# Fitting a minibinder to a DUF2591 domain-containing protein

A tryptophan sits on a helix of the target, a DUF2591 domain-containing protein, in a site that mixes leucines with charged side chains. Facing it is a 72-residue minibinder with three helices.

Target sequence: MNVADLSGLALDYWVARSLHDFVREIHFTDSGTVVSIRGNDRGRPWDGRFTPSTSWEAAAVVLERAQRLEVRERMRDGAVHCVADFAGGQRTVSAHGESLRVALLRAFVISQFGETVDELVRQPQSLFGTHSTPVGEQPSVGIENELPKPDGEIGDIKSAPR

Starting binder: NEEERRERLERFFRFMRALFKLFHSEALEKLMERFMRRLMEAAGIEDDEEFEEGVDELFDEFFDEFEEIVSQ

The predicted pose of the binder on its target:
């Protein structure tokens, strides 16, 4: 399959596959129509639906791994073209999509797998990252992992839910 | 539920940091200031379902506006 043609479920799947330092397991829920993952992003667990193709909240994990992102002007047919550098390299990649989010996700998959990927297999998968994490990419300064906590303004103690 | 609220806000905070690392403009700064005020107001919502819906709408609005800012 061409990465330039990935959308929906297939794009979500290959994005999950591209997050070698985060995603441990991939599952399919809602009768095989939704990607679900289990993983840990430098101490921050994620367990549940993972739909970056339709959600910036999920796509943010990809955005965090970008070191440079340039948005080119919209093409005549409305497509967005982006050019990006992702952590760990000098590999500049580019992709198109109907939105910046889709273009970014395709660029990320290209950066990890190249311009073609195998067809999606809708079976539960356990993934172990053989991909070494570049030292400079991990905010290995655990300070930042500790800083993103919301302050106690949200009621950090609301005694344990039952 | 408070833990879920905190985790969701942390994800958004990480998104904001990533966005400002990649883009820096006056328009984006102003969007952030408006959004943070609205987010603080939404944080006062007591009903969890109303909170979730309010935050969903707020995030969608933010994401649409940010895309316009960086795509122009």
């Amino acid at each position: 399959m061409n990465v330039a043609d990935l959308s929906g479920l297939a794009l979500d799947y290959w994005v999950a596959r591209s997050l070698h330092d985060f995603v441990r397991e991939i599952h399919f829920t809602d009768s095989g129509t939704v990607v679900s993952i289990r993983g840990n992003d430098r101490g921050r667990p994620w367990d549940g639906r993972f739909t970056p193709s339709t959600s910036w909240e999920a796509a943010a994990v990809v955005l965090e791994r970008a070191q440079r992102l340039e948005v080119r002007e919209r093409m005549r047919d409305g497509a967005v073209h982006c050019v990006a550098d992702f952590a760990g390299g000098q590999r500049t990649v580019s992709a198109h999509g109907e939105s910046l989010r889709v273009a970014l996700l395709r660029a990320f998959v290209i950066s990890q797998f190249g311009e073609t990927v195998d067809e999606l297999v809708r079976q539960p998968q356990s993934l172990f990252g053989t991909h070494s994490t570049p030292v400079g990419e991990q905010p290995s300064v655990g300070i930042e992992n500790e800083l993103p906590k919301p302050d106690g303004e949200i009621g950090d103690i609301k005694s344990a839910p039952r | 539920n408070e833990e879920e609220r905190r985790e969701r806000l942390e994800r958004f905070f990480r998104f904001m940091r990533a966005l400002f690392k990649l883009f820096h403009s006056e328009a984006l700064e102003k969007l952030m200031e408006r959004f943070m005020r609205r987010l603080m107001e939404a944080a006062g919502i007591e009903d969890d379902e109303e909170f979730e819906e309010g935050v969903d709408e707020l995030f969608d609005e933010f994401f649409d506006e940010f895309e316009e800012i960086v795509s122009q």

All structures and binding changes here are computed rather than measured. Each variant is made from the parent, the best design so far, and its mutations carry forward only if predicted binding improves. Residues belong to the binder unless marked as the target's.

## Phe35→Met and Phe66→Trp

Phe66 in helix 3 rests against target Trp56 and Leu100, while Phe35 in helix 2 has no lasting target contact. Do these mutations make the association less stable?

No, the predicted association becomes more stable, and both carry forward. Trp66 keeps target Leu100 but leaves target Trp56. The binder shifts, and Glu67 trades its hydrogen bond to that tryptophan for a salt bridge with target Arg74. The larger ring may seat the binder better, though neither mutation is tested alone.

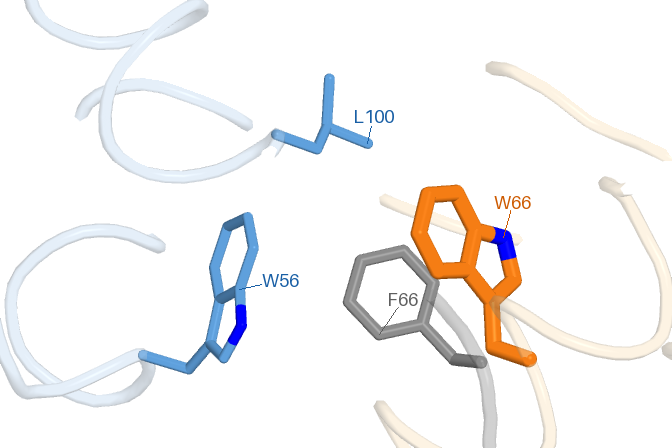
Phe66→Trp, with the old side chain gray, the new one orange, and target Trp56 and Leu100 blue. In every panel, a dashed line is a polar contact in that particular model; only those that persist from model to model count as bonds in the text.

## Glu7→Ala, Lys21→Arg and Val70→Ile

In helix 1, Glu7 grazes target Pro45 and Lys21 hydrogen-bonds to the backbone of target Ala66. Val70 in helix 3 has no regular partner. True or false: these mutations would favor binding.

True, by prediction, and this becomes the parent. Arg21 bonds to the target backbone at Leu63, Glu64 and Ala66, Ile70 meets target Arg74, and Ala7 sits free. Arginine's broad hydrogen-bonding head and isoleucine's extra carbon may both help.

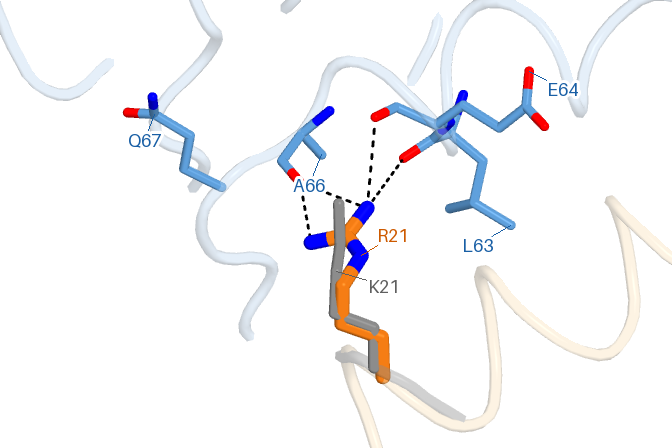
Lys21→Arg beside target Leu63, Glu64, Ala66 and Gln67.

## Phe15→Trp and Arg21→Phe

Phe15 in helix 1 lies against target Trp56, Ala60 and Leu63, while Arg21 holds the target backbone. Will the new rings let the binder engage more strongly?

No, predicted engagement is far weaker. Trp15 loses target Leu63, and Phe21 leans on target Gln67 without the backbone bonds. A phenyl ring cannot replace arginine's donors, and tryptophan may fit poorly.

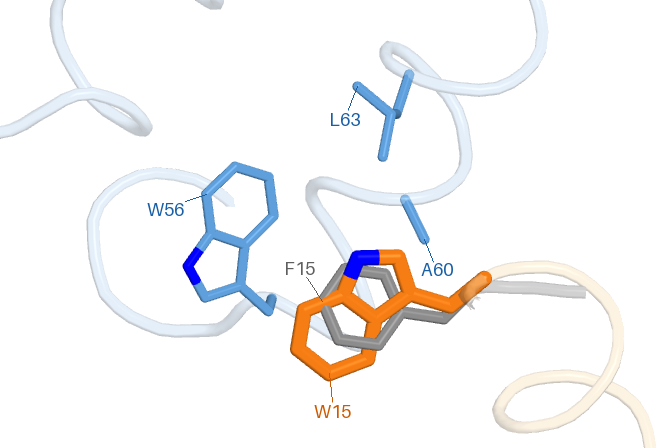
Phe15→Trp near target Trp56, Ala60 and Leu63, with the parent overlaid on the new pose.

## Ala18→Gly and Ile70→Val

Ala18 in helix 1 nestles against target Leu63 and Glu64, and Ile70 against target Arg74. Does trimming both improve or worsen binding?

It worsens predicted binding. Gly18 only brushes target Leu63, as Val70 does target Arg74. Each loses a carbon that probably supplies useful packing, and glycine may also loosen the helix.

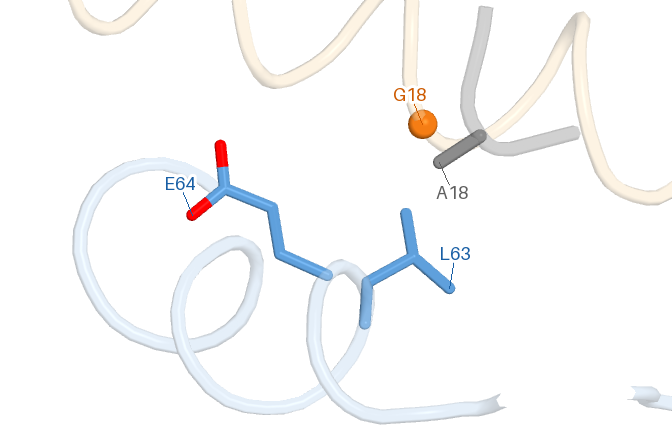
Ala18→Gly beside target Leu63 and Glu64.

## Ala18→Met, Phe59→His, Phe63→Met and Glu67→Asp

In helix 3, Phe59 touches target Trp56 and Glu57, Phe63 touches target Trp56 and Leu100, and Glu67 now just skims target Arg74. Does changing these along with the closely packed Ala18 destabilize the association?

Yes, the predicted association is far less stable. No reliable arrangement emerges, so contacts cannot explain the loss. Crowding at position 18 and poorer aromatic packing are possibilities.

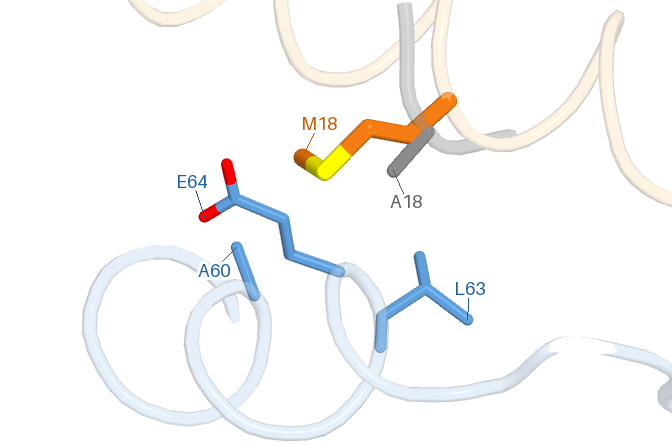
Ala18→Met with target Ala60, Leu63 and Glu64.

## Phe15→Asn, Ala18→Val, Leu22→Glu and Phe63→Ser

Leu22 in helix 1 touches target Leu63, Ala66, Arg68 and Leu69. Phe15 and Ala18 share target Leu63, and Phe63 covers target Trp56. True or false: this set would favor binding.

False; it is predicted to disfavor binding heavily. The binder's placement is uncertain, but making three hydrophobic side chains polar plausibly strips the interface of its core.

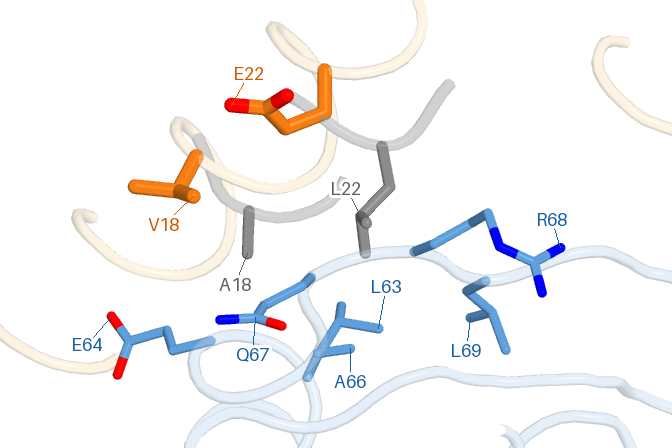
Leu22→Glu and Ala18→Val, laid onto the parent's pose near target Leu63, Glu64, Ala66 and Leu69.

## Phe15→Glu and Phe23→Ile

Phe15 covers target Trp56, Ala60 and Leu63, and Phe23, in the loop after helix 1, touches target Leu69. Will this pair strengthen engagement?

No, modelled engagement is much weaker. Glu15 retains only target Ala60, and Ile23 finds no stable partner. Placing a charge on a hydrophobic patch is probably costly, and the lost loop contact may add to that cost.

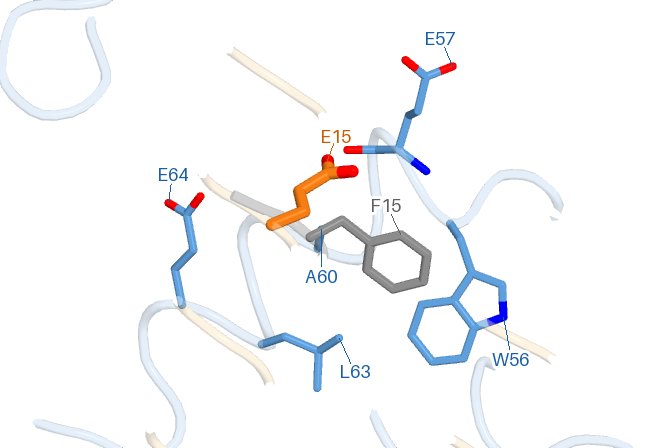
Phe15→Glu among target Trp56, Glu57, Ala60, Leu63 and Glu64.

## Arg8→Leu, Phe59→Leu and Glu67→Asp

Arg8 in helix 1 forms a salt bridge with target Glu57, Phe59 meets target Trp56 and Glu57, and Glu67 grazes target Arg74. Can you tell whether these mutations improve or worsen binding?

They greatly worsen predicted binding. Both leucines lose hold of the target. Asp67 gains a salt bridge with target Arg74, apparently too little to compensate.

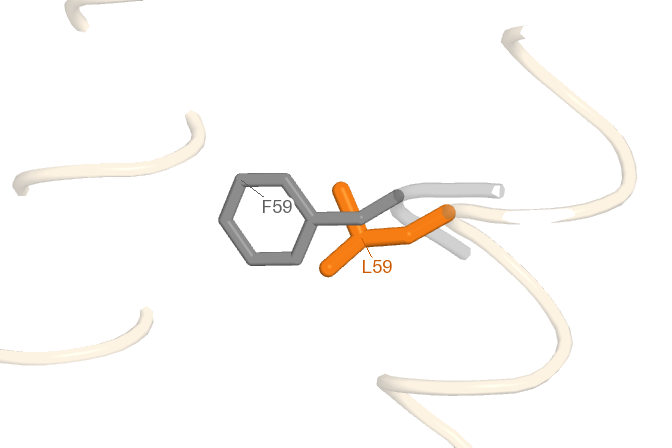
Phe59→Leu, with the parent overlaid on the new pose.

## Asn1→Ser, Leu19→Met, Leu28→Met and Met32→Val

Leu19 in helix 1 touches target Leu63. Asn1 at the chain's start and Leu28 and Met32 in helix 2 make no lasting target contact. Does this set make the association less stable?

No, computed stability rises, and this variant becomes the parent. Met19 keeps target Leu63, the other three remain off the interface, and Trp66 reaches target Val71 as the binder shifts. The contacts explain little, though repacking within the binder may contribute.

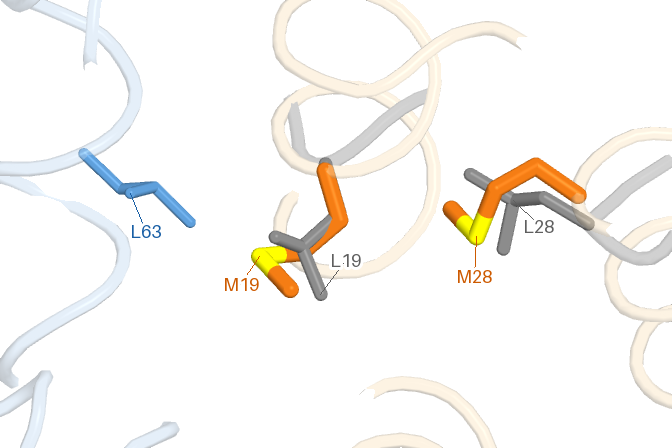
Leu19→Met and Leu28→Met with target Leu63.

## Arg11→Glu, Arg21→Lys, Phe23→Ile and Glu67→Asp

Arg11 in helix 1 lies on target Trp46 and pairs with target Glu57, while Arg21 holds the target backbone. Phe23 now touches target Leu69 and Val71, and Glu67 pairs with target Arg74. True or false: these replacements would favor binding.

False; predicted binding falls sharply, leaving no trustworthy pose to inspect. Repulsion between Glu11 and target Glu57 is one plausible cause among several.

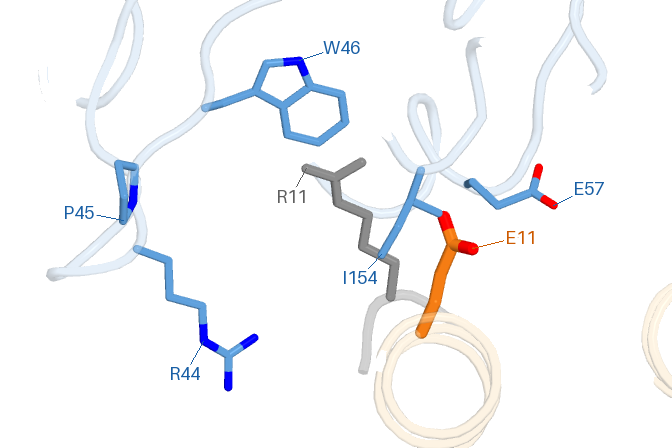
Arg11→Glu near target Arg44, Trp46 and Glu57.

## Phe15→His, Glu67→Phe and Ile70→Lys

Phe15 occupies the hydrophobic patch around target Ala60, while Glu67 and Ile70 share target Arg74. Will these mutations let the binder engage more strongly?

No, it is expected to engage far less strongly. His15 hydrogen-bonds to target Glu64 and the backbone of target Glu57, but leaves target Trp56 and Leu63. Phe67 swaps the salt bridge for packing against target Val71, Arg74 and Leu100, and Lys70 merely brushes target Leu69 and Val71. The new contacts seem poor substitutes for the old.

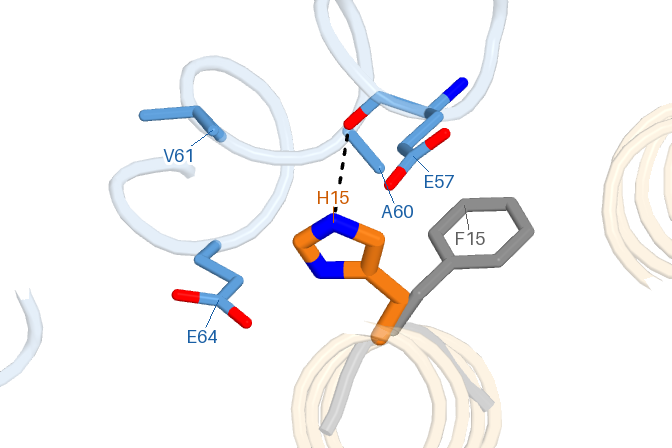
Phe15→His near target Glu57, Ala60 and Glu64, with the parent overlaid on the new pose.

## Arg14→Asp, Ala18→Thr, Met19→Leu and Arg21→Asp

Arg14 in helix 1 forms salt bridges with target Asp41 and Glu64, despite the like charge of target Arg44 nearby. Ala18, Met19 and Arg21 all contact target Leu63. Does this set improve or worsen binding?

It worsens modelled binding severely. Asp14 pairs with target Arg44 instead, Thr18 keeps only target Glu64, Leu19 stays on target Leu63, and Asp21 disengages. Relieving one repulsion probably cannot repay the lost bridges and backbone bonds.

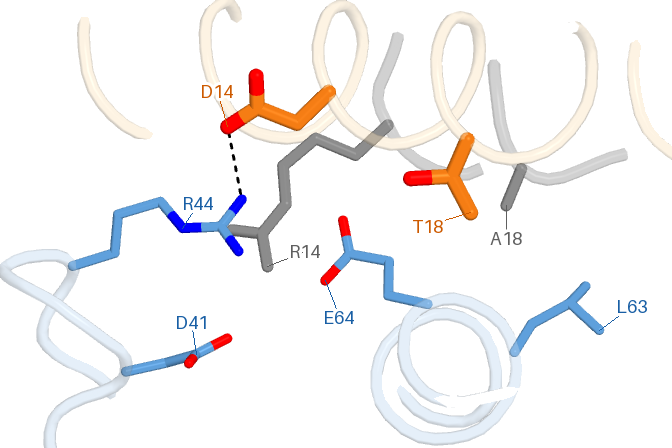
Arg14→Asp and Ala18→Thr with target Asp41, Arg44, Leu63 and Glu64.

## Arg11→Thr, Phe59→Tyr and Glu67→Lys

Arg11 and Glu67 pair with target Glu57 and Arg74 respectively, and Phe59 rests on target Trp56 and Glu57. Do these mutations destabilize the association?

Yes, predicted stability drops steeply. Tyr59 preserves its position's contacts and Thr11 still touches target Glu57, but both salt bridges disappear. Lys67 loses contact, perhaps repelled by target Arg74.

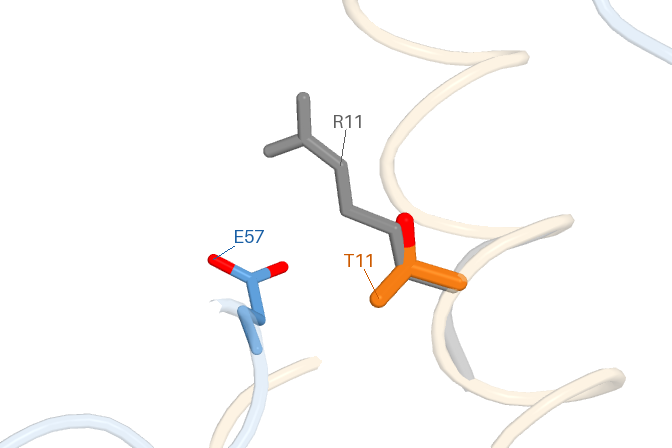
Arg11→Thr beside target Glu57, with the parent overlaid on the new pose.

## Ala7→Ser, Arg11→His, Ala18→Arg and Arg21→Leu

Ala7 sits free, Arg11 spans target Trp46 and Glu57, and Ala18 and Arg21 meet the target around Glu64. True or false: this rearrangement would favor binding.

False; computed binding is far poorer. Arg18 takes over backbone bonds to target Glu64 and Ala66, while Leu21 and Ser7 lack partners. His11 bonds to the backbone of target Glu57 but loses the salt bridge and target Trp46. Relocating an arginine apparently cannot offset these losses.

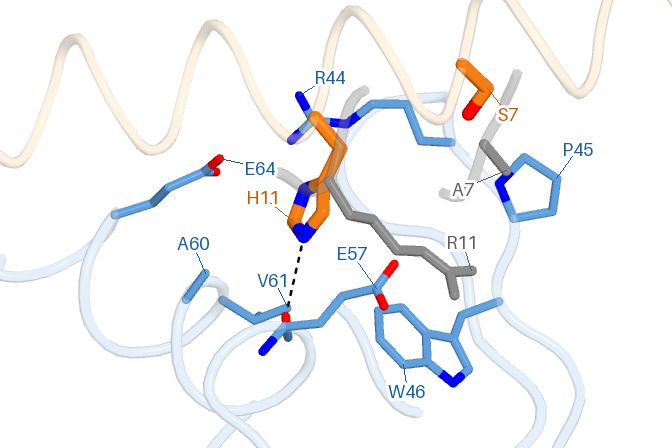
Arg11→His and Ala7→Ser near target Arg44, Pro45, Trp46 and Glu57.

## Arg8→Tyr, Met19→Ala, Leu22→Tyr and Phe23→Tyr

Arg8 pairs with target Glu57, while Met19, Leu22 and Phe23 together cover target Leu63, Leu69 and Val71. Will these mutations strengthen engagement?

No, predicted engagement is much weaker. Tyr8 and Tyr23 lose contact, and Ala19 scarcely reaches target Leu63. Tyr22 bonds to the target backbone at Leu63 and Ala66 but leaves target Leu69. Lost packing and charge pairing probably outweigh those bonds.

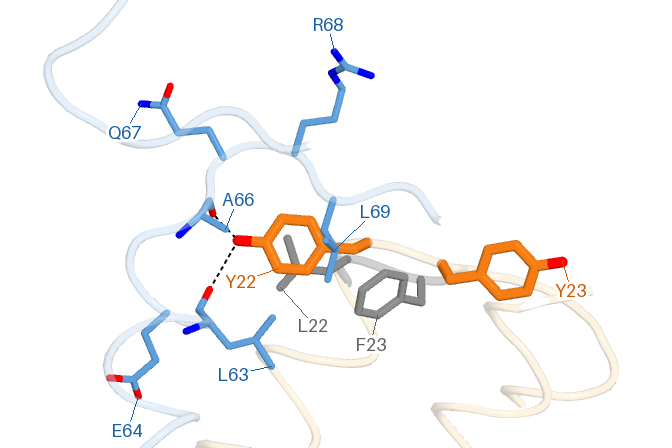
Leu22→Tyr and Phe23→Tyr near target Leu63, Ala66 and Leu69, with the parent overlaid on the new pose.

## Phe23→Ala and Phe63→Met

Phe23 covers target Leu69 and Val71, and Phe63 covers target Trp56 and Leu100. Does removing both rings improve or worsen binding?

It greatly worsens predicted binding. Ala23 disengages, Met63 keeps only target Trp56, and Arg11 loses target Trp46 and Glu57 as the binder moves. These rings may help position the whole interface.

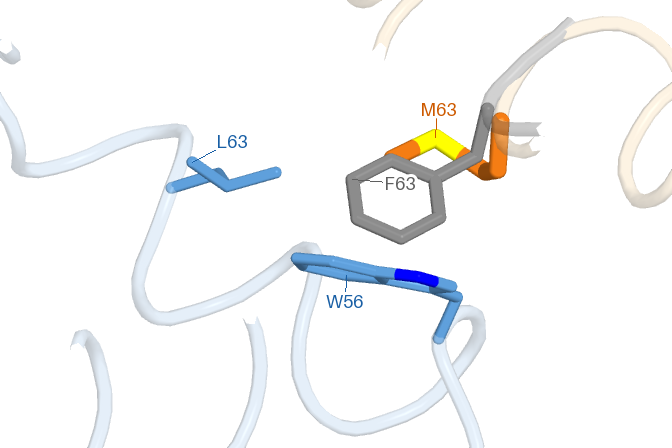
Phe63→Met near target Trp56 and Leu63, with the parent overlaid on the new pose.

## Arg11→Tyr and Phe59→Arg

Arg11 forms a salt bridge with target Glu57, and Phe59 touches target Trp56 and Glu57. Does exchanging the places of charge and ring make the association less stable?

Yes, the modelled association is far less stable. Arg59 pairs with target Glu57 and Tyr11 bonds to that residue's backbone, but the bridges from positions 8 and 11 vanish, and position 59 leaves target Trp56. Where the charge comes from seems to matter.

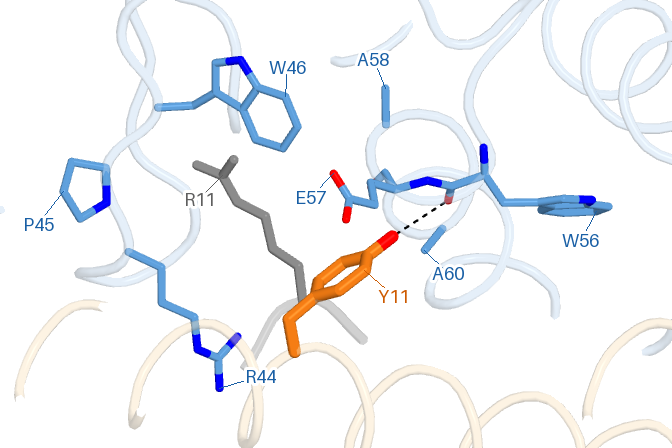
Arg11→Tyr near target Trp46, Trp56 and Glu57.

## Ala7→Gly and Leu22→Phe

Ala7 has no regular partner, while Leu22 fits among target Leu63, Ala66, Arg68 and Leu69. True or false: this pair would favor binding.

False; it is predicted to disfavor binding strongly. Phe22 keeps those partners and adds target Gln67, yet Phe23, Trp66 and Ile70 lose target Leu69, Val71 and Arg74 respectively. The ring may wedge its neighbors away, though glycine could also weaken helix 1.

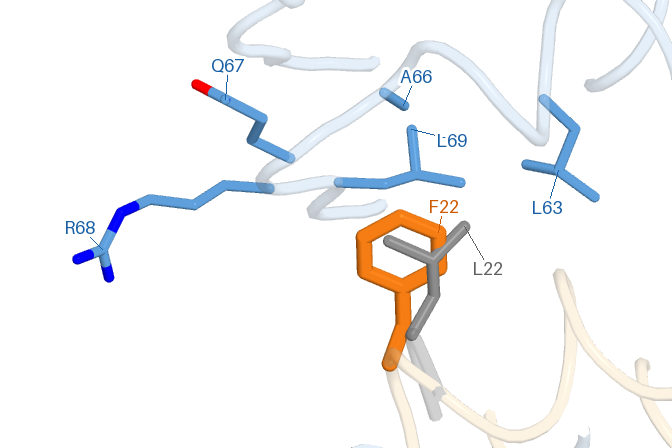
Leu22→Phe near target Leu63, Gln67 and Leu69, with the parent overlaid on the new pose.

## What this target wants from a binder

The best design carries Asn1→Ser, Glu7→Ala, Leu19→Met, Lys21→Arg, Leu28→Met, Met32→Val, Phe35→Met, Phe66→Trp and Val70→Ile. Its predicted binding is far better than the starting binder's, and its interface is modelled with confidence.

Final binder: SEEERRARLERFFRFMRAMFRLFHSEAMEKLVERMMRRLMEAAGIEDDEEFEEGVDELFDEFFDEWEEIISQ

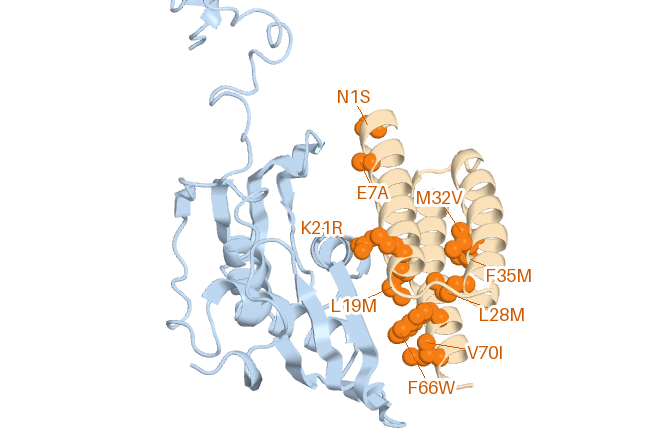
The final complex, with the target pale blue, the binder pale orange and side chains changed from the start as orange spheres.

The predictions favor a closely fitted hydrophobic center. Phe15, Phe59 and Phe63 gather around target Trp56, while a small Ala18 joins Met19 and Leu22 on target Leu63. Phe23 and Trp66 extend that cover across target Leu69, Val71 and Leu100.

Around this center they favor long, charged side chains: Arg8 and Arg11 for target Glu57, Arg14 for target Asp41 and Glu64, and Arg21 for the target backbone. Glu10 pairs with target Arg44, and Glu67, Ile70 and Ser71 surround target Arg74.

Because the mutations come in groups, each single preference is an inference. Still, the predictions argue against polar residues at position 15, glycine or bulk at 18, a ring at 22, and giving up the interface phenylalanines or arginines, even when the replacement makes a new contact of its own.